# Designing a minibinder for a bacterial SnoaL-like domain-containing protein

Target sequence: MSTPYDIVKEHYAASARQDFAGMFANVSDTVEWTEMAGFPCAGTWIGPQAVIDNVFKVLGSTWDNYRFDLEQLVDGGDVVVGIGTYSGSYRATGKPMQARVAHVWRIASGKVVKFEQFTDTLLVANVMR

Starting minibinder: GFTMEEAEELFEEAVKEFAGTNLWWLLLELALLVRQMSRTDDPEEIKKINEKIEETLEELYSQ

Here is the predicted structure of the unmutated complex.
Amino acid sequence: MSTPYDIVKEHYAASARQDFAGMFANVSDTVEWTEMAGFPCAGTWIGPQAVIDNVFKVLGSTWDNYRFDLEQLVDGGDVVVGIGTYSGSYRATGKPMQARVAHVWRIASGKVVKFEQFTDTLLVANVMR
Amino acid sequence: GFTMEEAEELFEEAVKEFAGTNLWWLLLELALLVRQMSRTDDPEEIKKINEKIEETLEELYSQ
């Protein structure tokens, strides 16, 4: 049986190997996915389709080489924290960005039911100008 | 419309062509559509999903 820690670890592993089907395999159809206020994708998005439309599409269409590099995974039981670094270049300005990130994942019944992103939105916003 | 096998093959071909490019988010879109197709027997839902798959593939291959 996969623990919450293993579910989140596999999400990051799937992302790293570009297994796009695997990235969302254990994400609830009703997941509450929050991008931090002040981030370009700020808001709470419900369900995988809204996440793709309002987070990944925005990042992929406005940033070059956008990536998250996982550095530490913290096992909090039903809550798992991924700590790492965003990097990429904002396409409109050409300016490179690097910002530390915490992702807080909540698991219930073997599915991701909540995601919250915390990052240095000043560093991100500074390269968009 | 696509069968499930055809949809999966088209997805796998798109990943081979476009993984590692700035179009990666469209591969996530396609992955979700294939998953949605596998979870329904409703012909009208399947038709709508097939239309979105075609649109997504057209956007991918038109770049």

All structures and binding effects described here are model predictions, not experimental findings.

## L10A, L23V and E29Q

Binder residues L10 and L23 made no steady target contact. E29, in helix 2, hydrogen-bonded to target Q49 and touched I52, but lay near the like charge of D53.

The binder bearing these mutations was predicted to engage the target more tightly than the starting design, and it became the parent sequence. Q29 kept the hydrogen bond and lost the I52 contact, while A10 and V23 stayed off the interface. The neutral amide plausibly relieved repulsion from target D53, although its effect was not isolated.

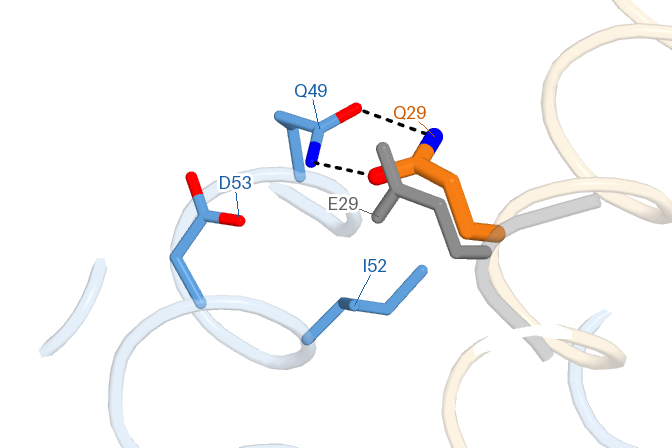
E29Q beside target Q49, I52 and D53, with the old side chain gray, the new one orange and target residues blue, as in all close-ups. Throughout, dashed lines are the polar contacts of just the one model drawn; the text follows the consensus of the predictions, so the two can differ.

## F11V, G20S and L27V

Binder F11, in helix 1, rested on target A21. Loop residue G20 grazed target Q18, and L27, in helix 2, lay against target F20.

This variant was a far weaker predicted hit than the parent. S20 hydrogen-bonded to target Q18 and V27 still reached F20, but V11 lost its contact. The pose shifted, separating binder W24 from target F20. The smaller side chains may have supported the hydrophobic interface less well.

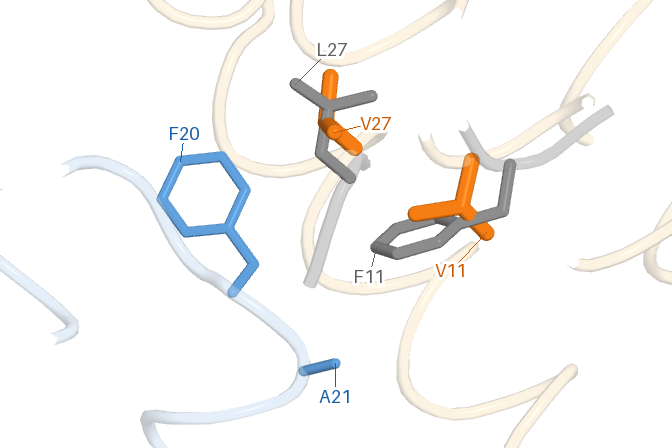
L27V and F11V with target F20 and A21.

## A19G and L28E

Binder loop residue A19 brushed target Q18 and F20. L28, in helix 2, sat among target F20, M23, I52 and F56.

The model classed the variant as strongly affinity-lowering and could not place it reliably. Burying a carboxylate among nonpolar groups is costly, making L28E the likelier cause, though glycine may also have loosened the loop.

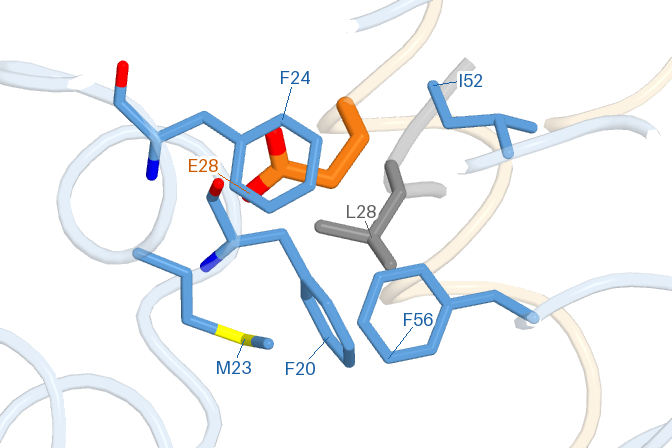
L28E, laid onto the parent's pose, with target F20, M23, F24, I52 and F56.

## N22S, A31L and L32M

Binder loop residue N22 hydrogen-bonded to target D64 and R91. In helix 2, A31 touched target F20 and A21, while L32 met P48, Q49 and I52.

Given these mutations, the variant was expected to fall far short of the parent in binding. No dependable pose emerged. Serine may have been too short for the hydrogen bonds, leucine too large for alanine's space, or methionine a poorer fit.

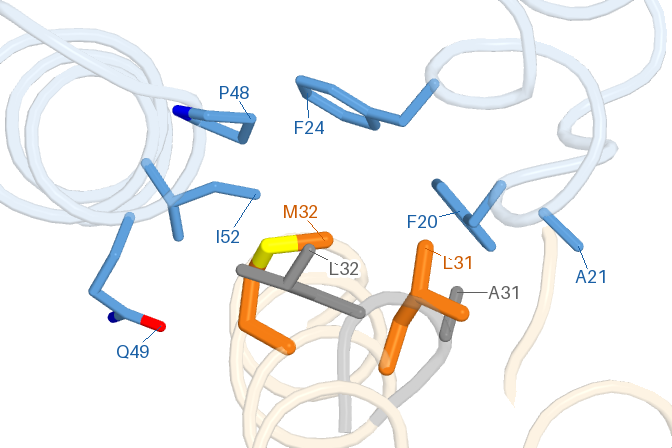
L32M and A31L with target F20, A21, F24, P48, Q49 and I52.

## G20N and L32Y

These mutations replaced binder G20, at the edge of target Q18, and L32, which covered target P48, Q49 and I52.

In the prediction, the pair appeared to impair binding severely, leaving the binder's position uncertain. A rigid tyrosine ring may not have fitted where leucine did, but this variant could not separate the two mutations.

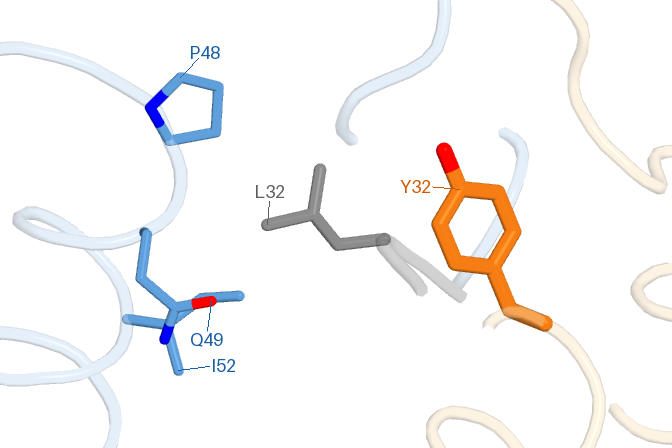
L32Y, laid onto the parent's pose, with target P48, Q49 and I52.

## L32E and R39I

Binder L32 was exchanged for an acid at the same patch. R39, farther along helix 2, lay near the like charge of target K111.

The model suggested that these mutations greatly hindered recognition, and it settled on no arrangement. Any relief of repulsion at binder position 39 was probably outweighed by placing a charge against nonpolar target P48 and I52.

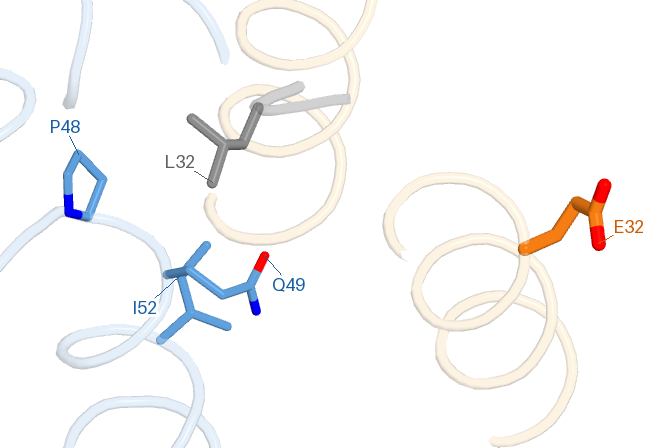
L32E, laid onto the parent's pose, with target P48, Q49 and I52.

## L27N and R35K

Binder L27 contacted target F20. R35, in helix 2, hydrogen-bonded to the backbone of target F24 and formed a salt bridge with D29.

The binder bearing both mutations was predicted to engage the target far less tightly than the parent, with no trustworthy pose. Asparagine would be a poor partner for an aromatic ring, whereas lysine at least preserved arginine's charge.

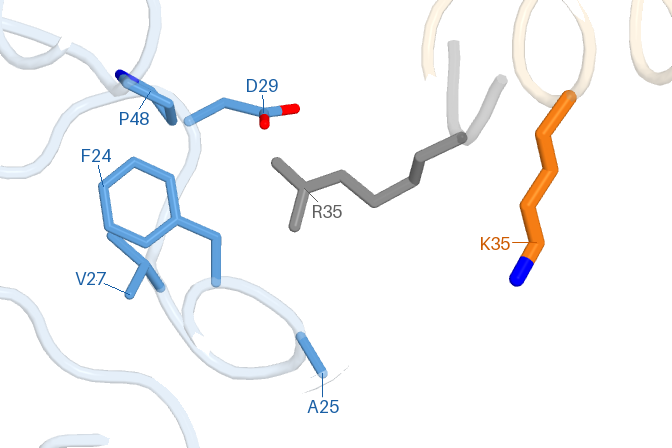
R35K, laid onto the parent's pose, with target F24, A25, V27, D29 and P48.

## L27I, L32V and R39Y

Binder L27 lay against target F20, L32 against P48, Q49 and I52, and R39 near K111.

The variant was a much weaker predicted hit. I27 retained its contact, V32 touched target F24, P48 and I52, and Y39 only skimmed D29 and K111. Binder R35 lost its hydrogen bond to the target backbone. Isoleucine and valine branch close to the main chain and favor helices less than leucine does, so they may have subtly disturbed helix 2.

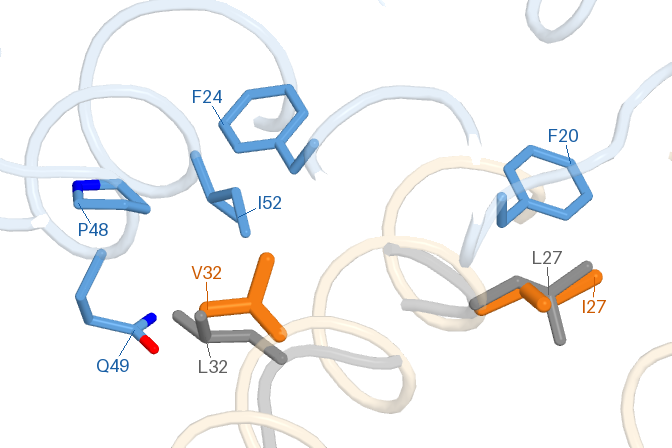
L32V and L27I with target F20, F24, P48, Q49 and I52.

## V34I and R35K

Binder V34, in helix 2, had no steady target contact. Its neighbor R35 bonded to the target's F24 backbone and D29 side chain.

The model classed this variant as affinity-enhancing, and it became the parent sequence. I34 remained off the interface. K35 gave up the salt bridge and lay near target K111, but hydrogen-bonded to the backbones of both F24 and A25. Binder A19 gained a backbone hydrogen bond to target Q18 and closer contact with F20, while binder A31 lost touch with F20.

The added bonds may have outweighed the less favorable charges. Since R35K was tolerated here, L27N probably explained the earlier loss.

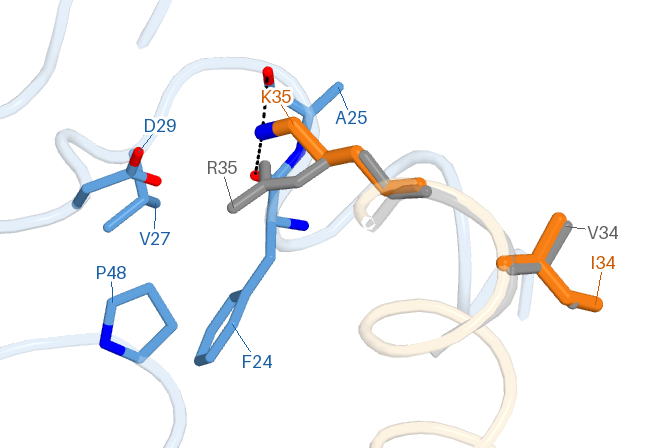
R35K and V34I with target F24, A25, V27, D29 and P48.

## W24L and L32Y

Binder W24, in helix 2, spanned target F20, F56 and G60. L32 still met target P48, Q49 and I52.

With these mutations, the variant was expected to fall well below the parent in binding, and its placement was unresolved. Leucine probably could not cover tryptophan's broad footprint, though L32Y may have sufficed to cause the drop.

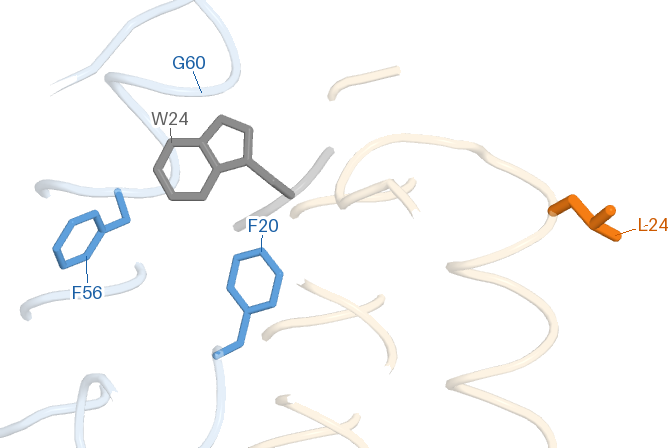
W24L, laid onto the parent's pose, with target F20, F56 and G60.

## E17R and G20N

Binder E17, in helix 1, made no steady target contact, and G20 only grazed target Q18.

These mutations appeared to improve predicted binding and were carried forward in the parent sequence. R17 made no steady contact either. N20 hydrogen-bonded to target Q18, while binder A19 lost its backbone bond to that residue. The amide pairing may have helped, as might the charge reversal at position 17. The result also pointed to L32Y as the problem when G20N was first tried.

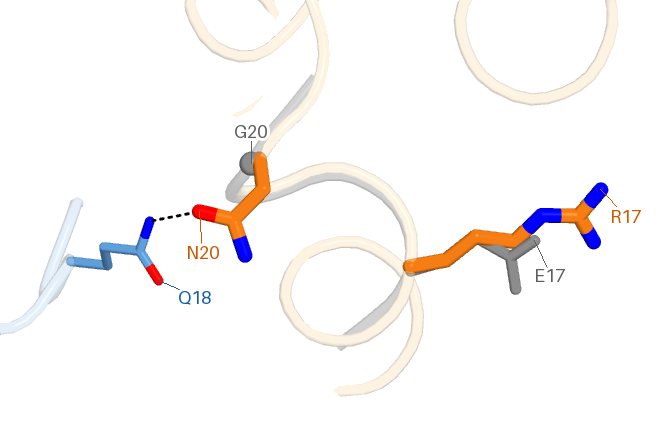
G20N and E17R with target Q18.

## A19L, A31L and L32F

Binder A19 nestled against target Q18 and F20, A31 against A21, and L32 against P48, Q49 and I52.

The model suggested that enlarging all three sharply hindered recognition, and no convincing complex formed. Crowding was a plausible cause, consistent with the earlier variants carrying A31L or a ring at position 32.

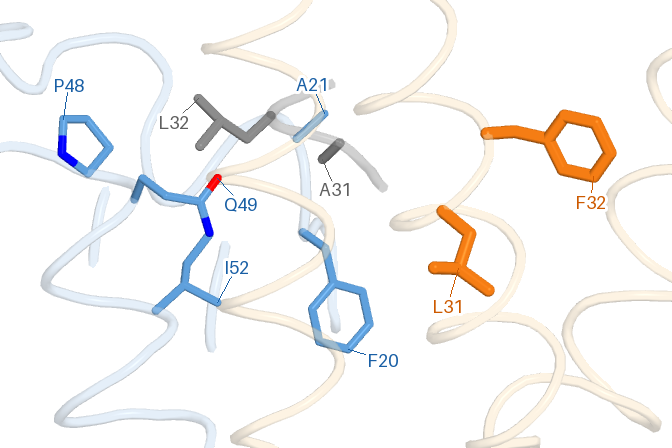
L32F and A31L, laid onto the parent's pose, with target F20, A21, P48, Q49 and I52.

## N22D and L28E

Binder N22 hydrogen-bonded to target D64 and touched R91. L28 occupied the patch formed by target F20, M23, I52 and F56.

The binder bearing both acids was predicted to engage the target much less tightly than the parent and could not be positioned with confidence. Aspartate would likely repel target D64, while glutamate again put charge into a hydrophobic site.

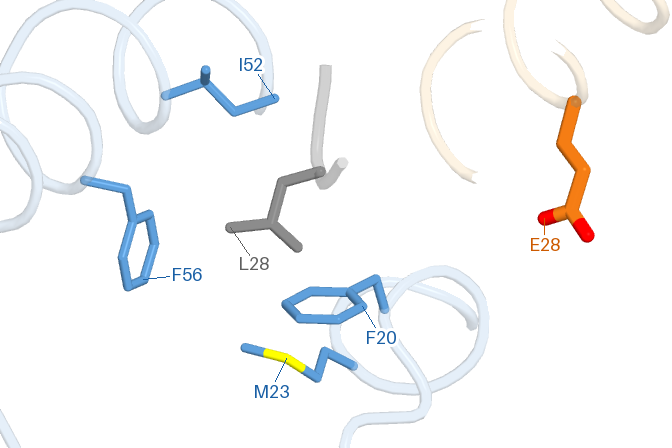
L28E, laid onto the parent's pose, with target F20, M23, I52 and F56.

## A19G and A31E

Binder A19 contacted target Q18 and F20, and A31 contacted target A21.

This variant was a far weaker predicted hit, with no well-defined binding mode. Glycine removed a contacting methyl group, and glutamate probably brought too much bulk and charge to a close nonpolar contact.

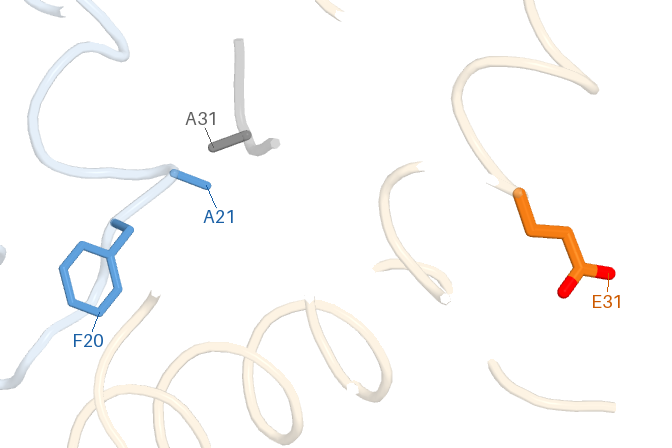
A31E, laid onto the parent's pose, with target F20 and A21.

## F11Y, N22A and L28F

Binder F11 touched target A21, N22 engaged D64 and R91, and L28 met F20, M23, I52 and F56.

The model classed the variant as markedly affinity-lowering. The pose moved, none of the new residues held a steady contact, and binder W24 left target F20. Phenylalanine may have overfilled leucine's site, while alanine could not supply asparagine's hydrogen bond.

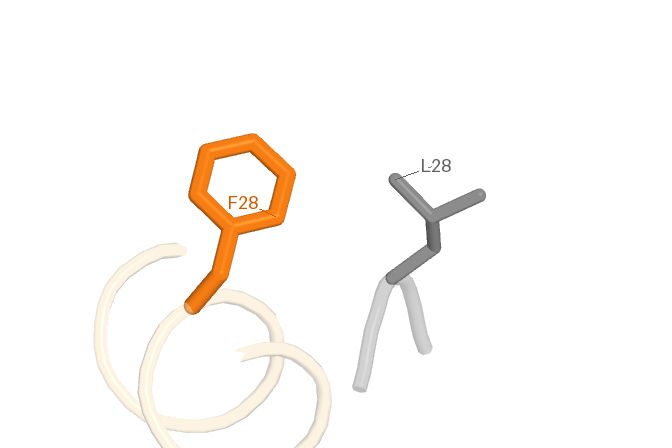
L28F, with the parent laid onto the new pose and no target residue close enough to draw.

## V15G and N20R

Binder V15, in helix 1, leaned on target F20, and N20 hydrogen-bonded to target Q18.

Given these mutations, the variant was expected to bind far more weakly than the parent, and its pose was undetermined. Glycine removed a nonpolar contact and may have destabilized the helix, while arginine may have been too long to preserve the hydrogen bond.

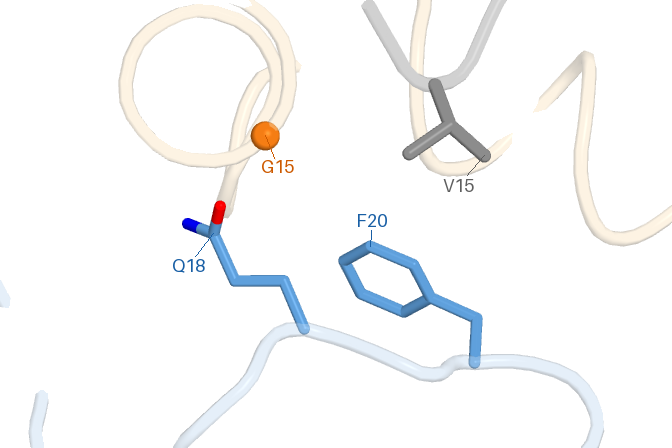
V15G, laid onto the parent's pose, with target Q18 and F20.

## The resulting design

The best design carried L10A, E17R, G20N, L23V, E29Q, V34I and R35K. It was predicted to bind far better than the starting design, with a confidently modelled interface.

Final sequence: GFTMEEAEEAFEEAVKRFANTNVWWLLLQLALLIKQMSRTDDPEEIKKINEKIEETLEELYSQ

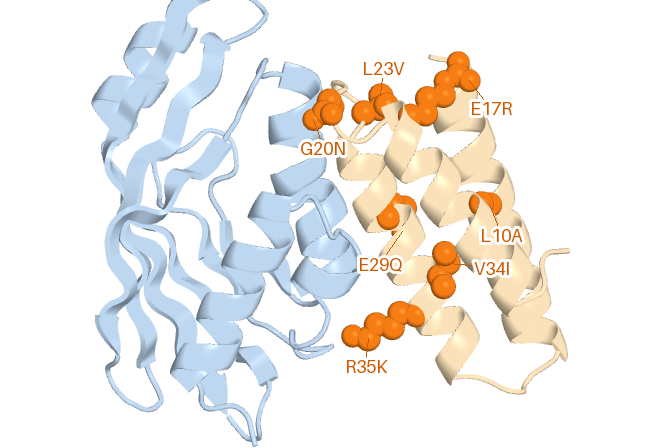
The final complex, with the target pale blue, the binder pale orange and side chains that differ from the start as orange spheres.

## What the target favors in a binder

The predictions favored a hydrophobic face on helix 2. Binder W24 and W25 offered broad rings to target F56 and G60, while leucines at 27, 28 and 32 covered the surface from target F20 to P48 and I52. Binder F11 and V15 added nonpolar contacts, and alanine suited the close approaches at 19 and 31.

Around this core, the model favored neutral amides: binder N20 for target Q18, N22 for D64 and Q29 for Q49. Binder K35 bonded to the target backbone at A25, and R39 paired with target D29.

Because mutations always came in groups, single-position preferences remain inferences. The predictions argued against acids at binder positions 28, 31 and 32, rings at 28 and 32, extra bulk at 31, polarity at 27 and glycine at 15 or 19. Even conservative replacements of the core leucines appeared only in variants predicted to bind far worse.